Scientist: The target is the biotinyl-binding domain of the biotin carboxyl carrier protein of acetyl-CoA carboxylase, from Chlamydia muridarum.

Target sequence: GDFIVSPLVGTFYGAPSPESPAFVKPGDIVSEDTVVCIVEAMKVMNEVKAGMAGRVEEVLITNGDPVQFGSKLFRIV

Starting antibody Fv, VH and VL: VH: EVQLVQSGAEVKKPGESLKISCKGSGYNFTGFSIGWVRQMPGKGLEWMGMIVPANDDTYYSEKFKVQVTISADKSISTAYLQWSSLKASDTAMYYCARKKSQNGYGFAYWGQGTLVTVSS VL: DIVMTQTPLSLSVTPGQPASISCRSSQSLLNFFRIHLLHWYLQKPGQSPQLLIYEASKRASGVPDRFSGSGSGTDFTLKISRVEAEDVGVYYCMQSTYTSYTFGQGTKVEIK

Predicted starting complex, target first:
């Protein structure tokens, strides 16, 4: 399968708020423009879009974990 | 129940290599980051770094970045901390720890510690 | 790195009396969700650290309500309303923001 990767260095958040459901979960269908997570960098929130179409097979990272350029976030099939 | 079980105490000489382990059980190992913490004799806790087992990303504090290697083998639910050449100043207790939950930020689960003694 | 400074470094307390430990960070510990990424641990003699308070003010499972955490931004406090013999050990604050995690120096709490 393919991977959605982080386009920048920061902190991963899988939902728009602690009370909200995750942007995506295993089984969800995404398109290129689907927002899949937020990466916070230097107090700036950056929406990350899937950039590809497919079905989310696995979430490879947890809220509050660091990411770097190219970190694998989601596996897509 | 969640458990982190570490490998046993080690007595080594300077210059020797070492790899200590932290085996997670009672949860989906790849779903949570594992951190490593050093405690030198009589001293406080120091964060060394962490690994995200699902994607193998590693992060190190600046102090430890070239001192140790953190890795994991998800097929056996085990994280590792490794030195290529030990120094006497590496004498310490080493703990592994896991986050409270996937949406929590504190480290609630701790291994029992691995005492490493490096003496000439 | 974010520097975490605890005061006092040592505390000798009569049983039943309150105790208060301060933790100051060199930068704000507030994240995107307005959660303070500040946690408190107790390490009892000969034991692994145990989580007491997470996210500045939330008690971990099984922690007695005599323990409370408060604070915001860069200034945080752990209070023990009535110190008991089992509370002896070293207390650490820890920050877990994106760049690097760090512990305070520790506060040793003893019974007089």
């Amino acid at each position: 399968g393919d991977f959605i990767v982080s386009p920048l260095v920061g902190t991963f958040y899988g939902a728009p708020s602690p009370e909200s459901p995750a942007f995506v979960k295993p089984g969800d269908i995404v398109s290129e423009d689907t927002v899949v997570c937020i990466v916070e960098a230097m107090k700036v929130m950056n929406e990350v879009k899937a950039g590809m179409a497919g079905r989310v097979e696995e979430v490879l990272i947890t809220n509050g974990d660091p990411v770097q350029f190219g970190s694998k976030l989601f596996r897509i099939v | 129940e969640v458990q982190l079980v570490q490998s046993g105490a080690e007595v080594k000489k300077p210059g020797e290599s070492l790899k200590i382990s932290c085996k997670g059980s009672g949860y989906n190992f790849t779903g949570f980051s594992i951190g490593w913490v050093r405690q030198m004799p009589g001293k406080g806790l120091e964060w060394m770094g962490m690994i995200v087992p699902a994607n193998d990303d590693t992060y190190y504090s600046e102090k430890f970045k070239v001192q140790v290697t953190i890795s994991a083998d998800k097929s056996i639910s085990t994280a590792y901390l490794q030195w290529s050449s030990l120094k006497a100043s590496d004498t310490a207790m080493y703990y592994c720890a896991r986050k409270k939950s996937q949406n929590g930020y504190g480290f609630a689960y701790w291994g029992q510690g691995t005492l490493v003694t490096v003496s000439s | 790195d974010i520097v975490m400074t605890q005061t006092p470094l040592s505390l000798s307390v009569t049983p039943g009396q309150p105790a208060s430990i301060s933790c100051r960070s060199s930068q704000s510990l507030l994240n995107f969700f307005r959660i303070h990424l500040l946690h408190w641990y107790l390490q009892k003699p000969g034991q692994s650290p145990q989580l007491l308070i997470y996210e500045a003010s939330k008690r971990a499972s099984g922690v007695p309500d005599r323990f409370s955490g408060s604070g915001s931004g860069t200034d945080f406090t752990l209070k023990i309303s009535r110190v008991e013999a089992e509370d002896v050990g070293v207390y650490y604050c820890m920050q877990s923001t994106y760049t690097s995690y760090t512990f305070g120096q520790g506060t040793k709490v003893e019974i007089k």

Where is the site?

Colleague: It spans strands and loops, including Tyr13 through Pro18, Glu40 through Met45, and Leu60 through Lys72. Numbering is sequential along each chain. Binder residues carry VH or VL, and unlabelled ones are the target's. All structures and outcomes here are computed, not measured in an assay.

Scientist: Each step is compared with the reference, the best design so far. VH Lys99 hydrogen-bonds to the Asn63 backbone and forms a salt bridge with Asp65. Does the VH K99H variant bind more tightly?

Colleague: No, predicted binding is far weaker. No reliable pose emerges, but histidine, shorter and mostly neutral, probably lacks the reach and charge this spot favors.

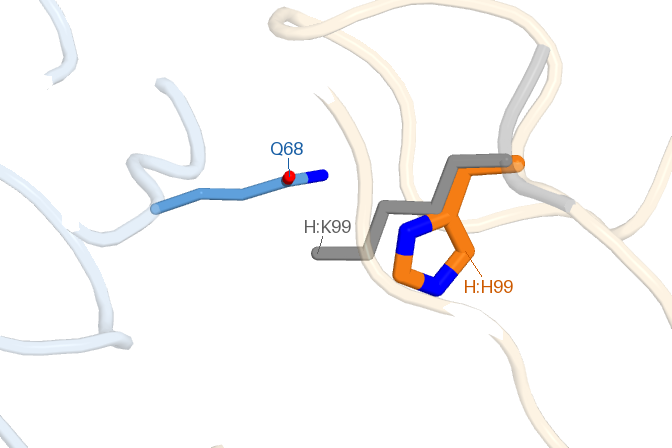
VH K99H near Gln68, with the old binder overlaid on the new pose, the old side chain gray, the new one orange and target residues blue. The close-ups each come from a single predicted structure, whose polar contacts are dashed; some don't hold up in repeat predictions, and the text doesn't count them.

Scientist: VL Phe33 rests against Tyr13, Ala15, Ser17 and Pro18. Does VL F33W weaken binding?

Colleague: No, it strengthens predicted binding and joins the reference. Tryptophan keeps those contacts, reaches Asn63 and hydrogen-bonds to the Ala15 backbone. Its broader ring and NH donor likely suit this loop.

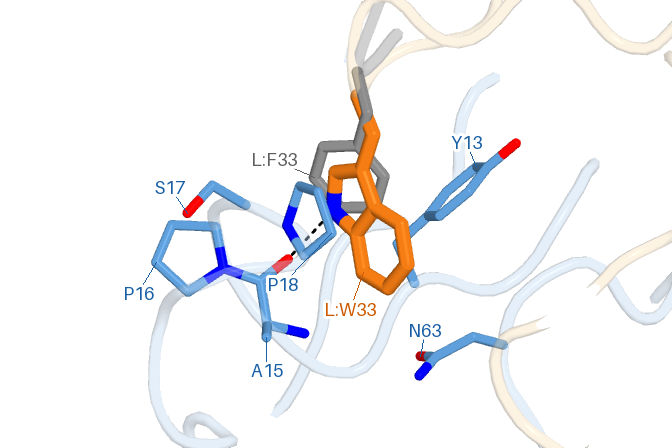
VL F33W with Tyr13, Ala15 through Pro18, and Asn63.

Scientist: VH Gly31 grazes Thr62, and VL Tyr101 grazes Gly64 and Pro66. Is VH G31Q with VL Y101N bad news for binding?

Colleague: Neither good nor bad, as modelled, so the reference stays. VH Gln31 makes a backbone hydrogen bond to Thr62, while VL Asn101 has no lasting contact. Contacts gained elsewhere bring no clear benefit.

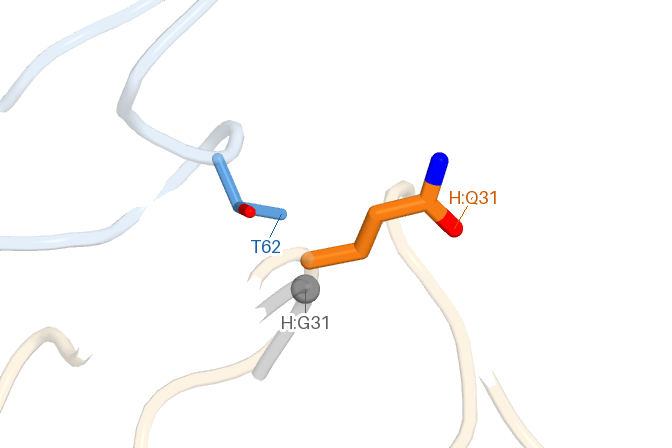
VH G31Q beside Thr62.

Scientist: VL Asn31 hydrogen-bonds to Tyr13 and lies against it. Does VL N31Y make this a better binder?

Colleague: No, a far worse one in the prediction, with no dependable pose. A bulky ring may not fit where the small amide meets Tyr13.

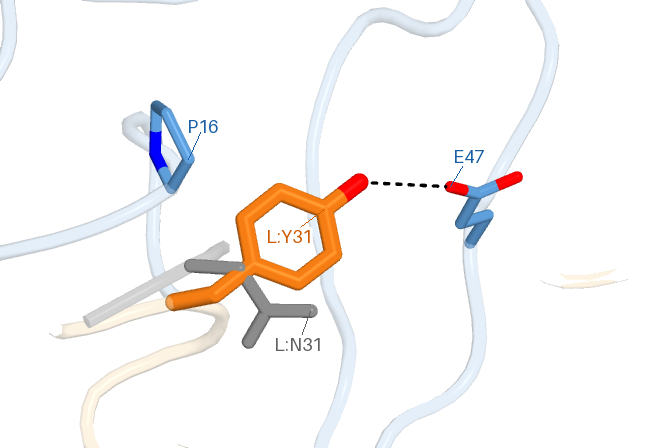
VL N31Y with Pro16 and Glu47, the old binder overlaid on the new pose.

Scientist: VH Ala54 contacts Leu60. VL Phe32 contacts Tyr13, Pro16, Ile38 and Met45, and its backbone bonds to Glu40. Is binding gained or reduced with VH A54G plus VL F32I?

Colleague: Gained, by prediction, and both are kept. VH Gly54 only brushes Leu60, while VL Ile32 sits against Tyr13, Glu40, Val44 and Met45. Isoleucine may fit this largely nonpolar patch well, but neither swap is isolated. Some hydrogen bonds disappear, including that from VL Trp33 to Ala15, so the contacts don't fully explain the gain.

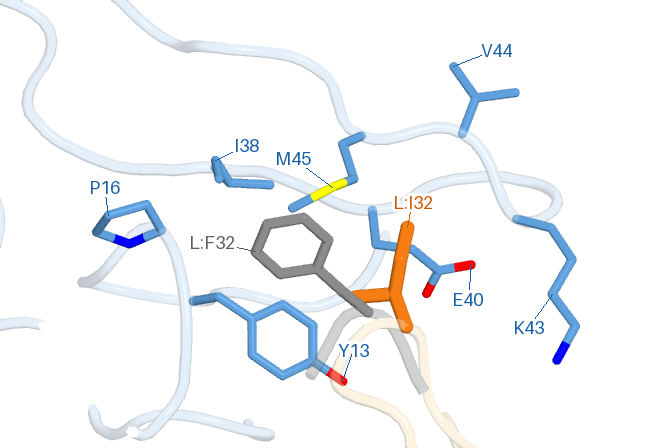
VL F32I with Tyr13, Pro16, Ile38, Glu40, Val44 and Met45.

Scientist: VH Val52 touches Ile61, VL Thr97 has no stable contact, and VL Tyr101 skims Gly64. Does the variant with VH V52I, VL T97V and VL Y101R bind more tightly?

Colleague: Yes, it is predicted to, and all three carry forward. VH Ile52 reaches Asp65 as well as Ile61, while contacts at the VL positions hardly change. The extra packing may help, although credit can't be assigned and VH Lys99 loses its salt bridge.

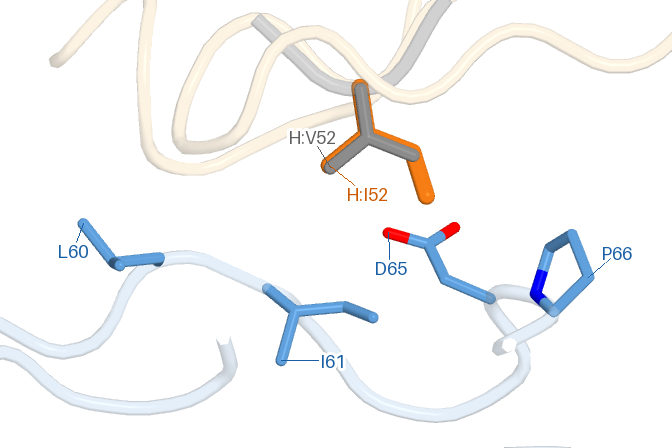
VH V52I with Leu60, Ile61, Asp65 and Pro66.

Scientist: VH Tyr105 lies on Asn63 and Gly64, VL Ile32 on Tyr13, Glu40, Lys43 and Met45, and VL Ile35 on Pro18. Do VH Y105I, VL I32W and VL I35L together weaken binding?

Colleague: No, computed binding looks unaffected, and the set is dropped. VL Trp32 trades Lys43 for Pro16, Ile38 and a backbone bond to Glu40. VH Ile105 keeps only Gly64, and VL Leu35 scarcely reaches Pro18. Gains and losses may cancel.

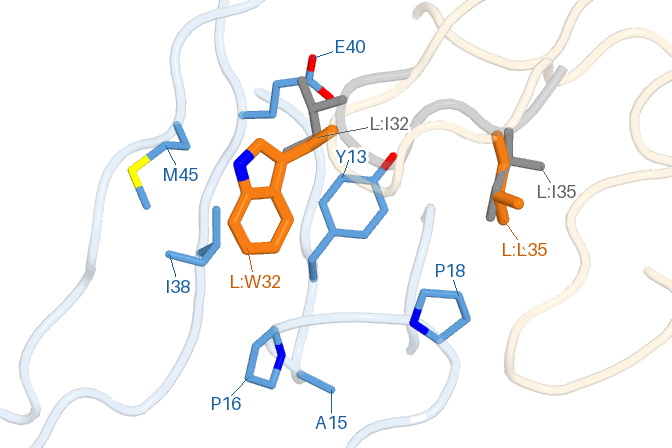
VL I32W and VL I35L with Tyr13, Pro16, Pro18, Ile38, Glu40 and Met45.

Scientist: VH Ser33 hydrogen-bonds to Asp65, and VL Asn31 to Tyr13. VH Tyr59 covers Pro66 and Gln68 and bonds to their backbones. Are VH S33H, VH Y59M and VL N31L bad news?

Colleague: Yes, very bad news for predicted binding, and the pose becomes uncertain. Replacing three hydrogen-bonding side chains probably removes anchors, though the blame can't be divided.

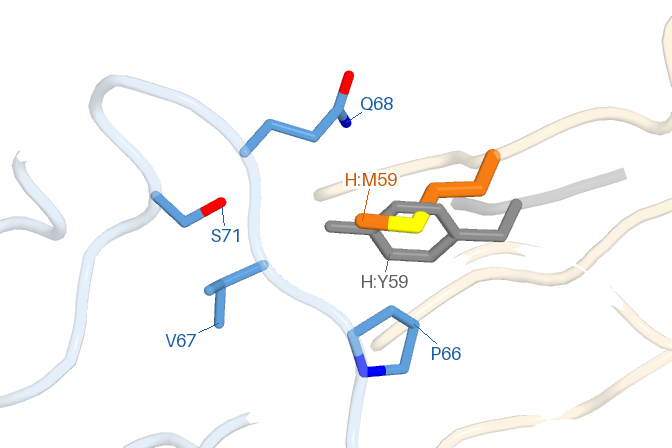
VH Y59M with Pro66, Val67, Gln68 and Ser71.

Scientist: VH Asn55 touches Lys72 and bonds to its backbone. VH Lys99 touches Thr62 and bonds to the Asn63 backbone. Does VH N55Q with VH K99S make a better binder?

Colleague: No, a much worse one, as modelled. VH Gln55 keeps its contacts and adds Ile61, but VH Ser99 loses Asn63 and only grazes Thr62. The bond from VH Ser33 to Asp65 also goes. Serine's shortness is a plausible cause, given the histidine result, though glutamine may contribute.

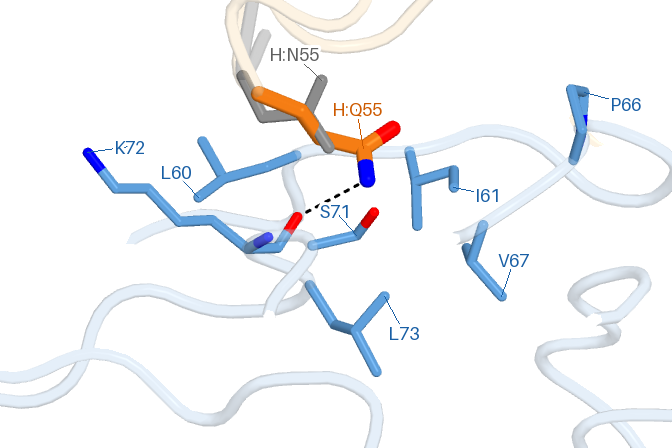
VH N55Q with nearby residues including Leu60, Ile61, Ser71 and Lys72.

Scientist: VH Asn55 still has that bond to the Lys72 backbone. Is binding gained or reduced with VH N55V alone?

Colleague: Sharply reduced, in the prediction. Valine leans on Leu60 and Lys72, but its side chain cannot hydrogen-bond, and VH Ser33 again loses Asp65. Nonpolar contact seems a poor substitute for the amide.

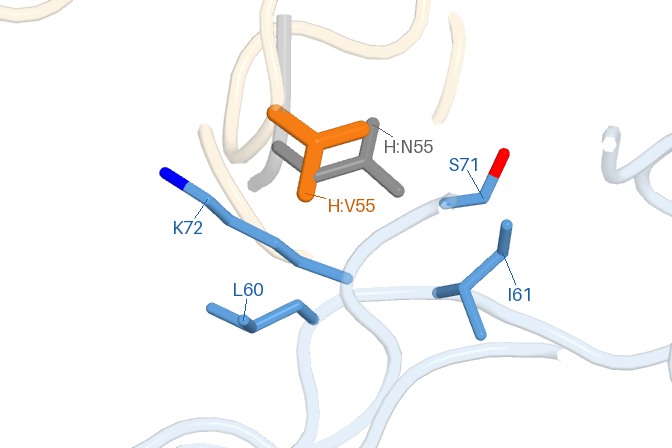
VH N55V with Leu60, Ile61, Ser71 and Lys72.

Scientist: VH Tyr105 rests on Asn63 and Gly64, and VL Ile35 on Pro18. Does the variant with VH Y105F and VL I35L bind more tightly?

Colleague: Yes, modelled binding is tighter, and this becomes the reference. VH Phe105 keeps both contacts, VL Leu35 makes no lasting one, and VL Trp33 shifts its hydrogen bond from the Pro16 backbone to that of Ala15. The tyrosine hydroxyl seems dispensable, but either swap could supply the gain.

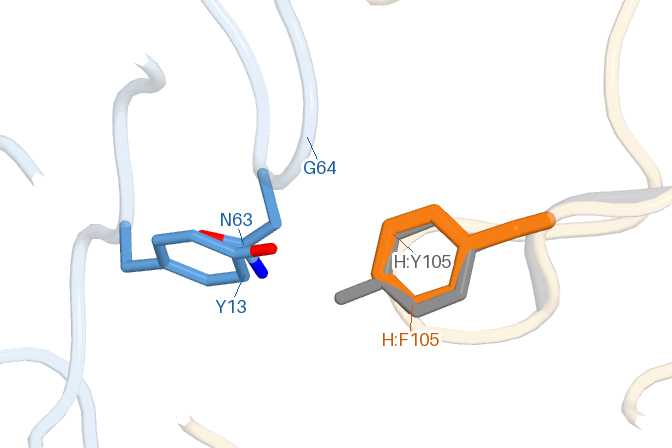
VH Y105F with Tyr13, Asn63 and Gly64.

Scientist: VH Met50 contacts Pro66. VL Trp33 bonds to Ala15 and also covers Tyr13, Ser17, Pro18 and Asn63. Is VH M50V with VL W33K bad news?

Colleague: Yes, predicted binding falls steeply, leaving no trustworthy pose. Lysine lacks the broad ring and valine may fall short of Pro66, so either could be responsible.

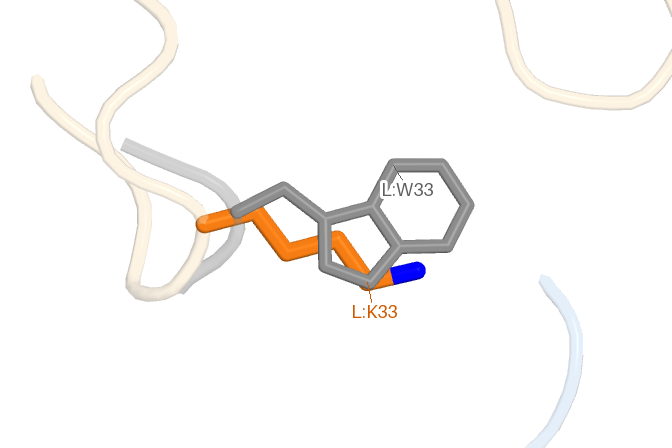
VL W33K, with the old binder overlaid on the new pose and no target residue near enough to draw.

Scientist: VH Thr30 skims Glu58 and Leu60, VH Asp57 hydrogen-bonds to Ser71, and VL Ser28 skims Lys43. Do VH T30R, VH D57N and VL S28Y make a better binder?

Colleague: No, it's predicted to be no different, so none is kept. VH Arg30 forms a salt bridge with Glu58 but approaches Arg75, whose like charge may offset it. VH Asn57 retains the Ser71 bond, and VL Tyr28 stays peripheral.

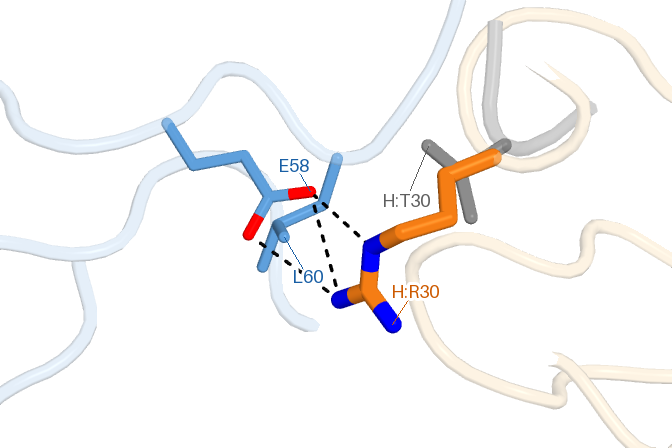
VH T30R with Glu58 and Leu60.

Scientist: VH Gly54 brushes Leu60, and VL Asn31 bonds to Tyr13. Is binding gained or reduced with VH G54I plus VL N31W?

Colleague: Greatly reduced, as computed, and the pose is unresolved. That fits the other larger replacements of VL Asn31, although isoleucine could also crowd the VH loop.

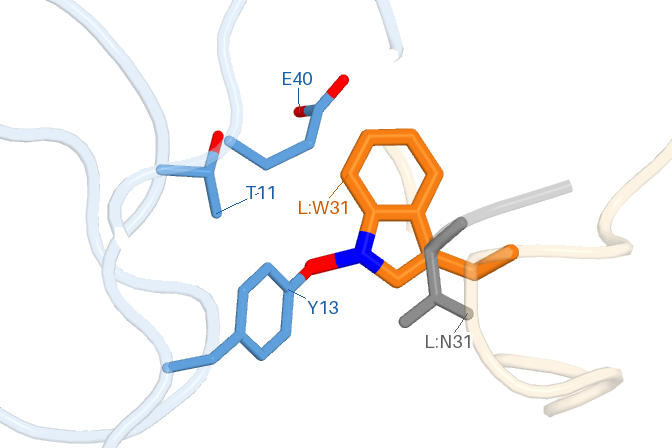
VL N31W with Thr11, Tyr13 and Glu40.

Scientist: VH Lys99 contacts Thr62 and bonds to the Asn63 backbone. Does the VH K99R variant bind more tightly?

Colleague: No, expected binding is essentially unchanged, and lysine stays. Arginine keeps the Asn63 bond and forms a salt bridge with Asp65, while VH Ser33, VH Gln102 and VH Asn103 each lose a hydrogen bond. Either long, positive side chain apparently serves.

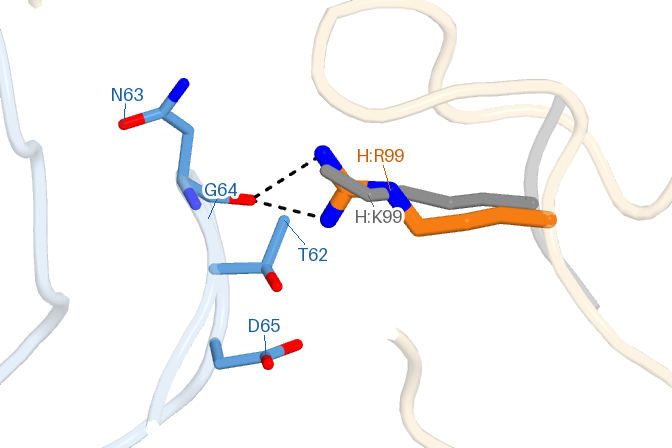
VH K99R with Thr62 through Asp65.

Scientist: VH Gly31 grazes Thr62, VH Gln102 hydrogen-bonds to it, and VL Tyr98 bonds to Lys43. Do VH G31T, VH Q102P and VL Y98Q weaken binding?

Colleague: No, modelled binding looks unaffected, and the reference holds. VH Thr31 still only grazes Thr62, VH Pro102 bonds through its backbone to Asn63, and VL Gln98 has no persistent contact. The lost bonds may be minor or compensated.

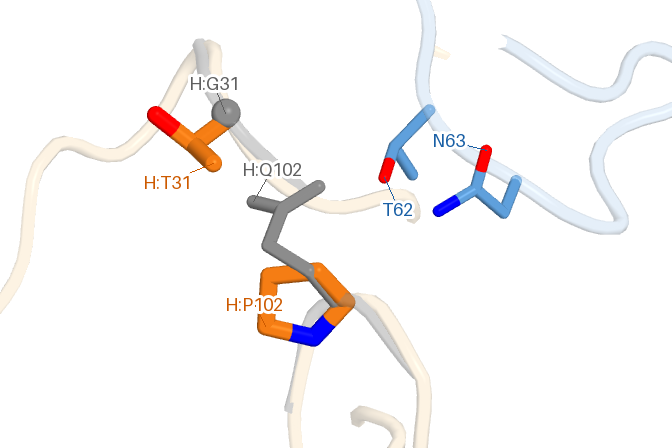
VH Q102P and VH G31T with Thr62 and Asn63.

Scientist: VH Met50 touches Pro66, the VL Leu30 backbone bonds to Lys43, and VL Ile32 meets Tyr13, Glu40 and Met45. Are VH M50K, VL L30E and VL I32V bad news?

Colleague: Yes, predicted binding is weaker. Those contacts all survive, VH Lys50 adds a salt bridge with Asp65, and VL Val32 adds Lys43, though VL Arg101 loses a bond to the Gly64 backbone. The contacts don't readily explain the drop; burying new charge may cost more than it returns.

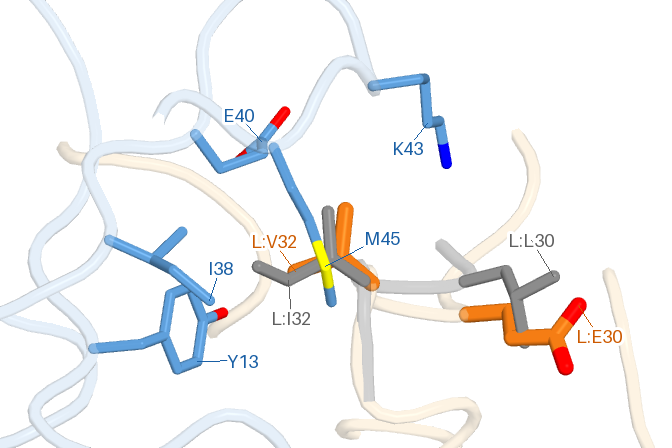
VL I32V and VL L30E with Tyr13, Ile38, Glu40, Lys43 and Met45.

Scientist: Which design is best overall?

Colleague: The one carrying VH V52I, A54G and Y105F with VL F32I, F33W, I35L, T97V and Y101R. Its predicted binding is far better than the start's, and its modelled interface is confident.

Final sequence: VH: EVQLVQSGAEVKKPGESLKISCKGSGYNFTGFSIGWVRQMPGKGLEWMGMIIPGNDDTYYSEKFKVQVTISADKSISTAYLQWSSLKASDTAMYYCARKKSQNGFGFAYWGQGTLVTVSS VL: DIVMTQTPLSLSVTPGQPASISCRSSQSLLNIWRLHLLHWYLQKPGQSPQLLIYEASKRASGVPDRFSGSGSGTDFTLKISRVEAEDVGVYYCMQSVYTSRTFGQGTKVEIK

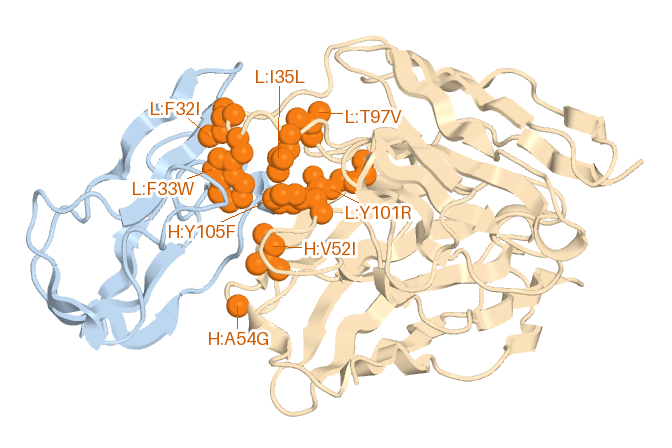
The final complex, with the target pale blue, the binder pale orange and changed side chains as orange spheres.

Scientist: What does this target want from a binder?

Colleague: The predictions favor well-placed polar anchors surrounded by close packing. The best-supported anchors are a long, positive side chain at VH 99, near Asn63 and Asp65, and asparagines at VH 55 and VL 31, facing the Lys72 backbone and Tyr13. VH Ser33 and VH Tyr59 also look worth keeping, though they change only as part of a group.

For packing, tryptophan at VL 33 is the one gain traced to a single swap. Isoleucines at VL 32 and VH 52 and phenylalanine at VH 105 belong to favored combinations, while VH Met50 covers Pro66.

The predictions argue against bulk at VL 31, short side chains at VH 99 and valine at VH 55. Combinations placing lysine at VL 33 or VH 50 also fare poorly, and an added salt bridge is no guarantee of tighter predicted binding.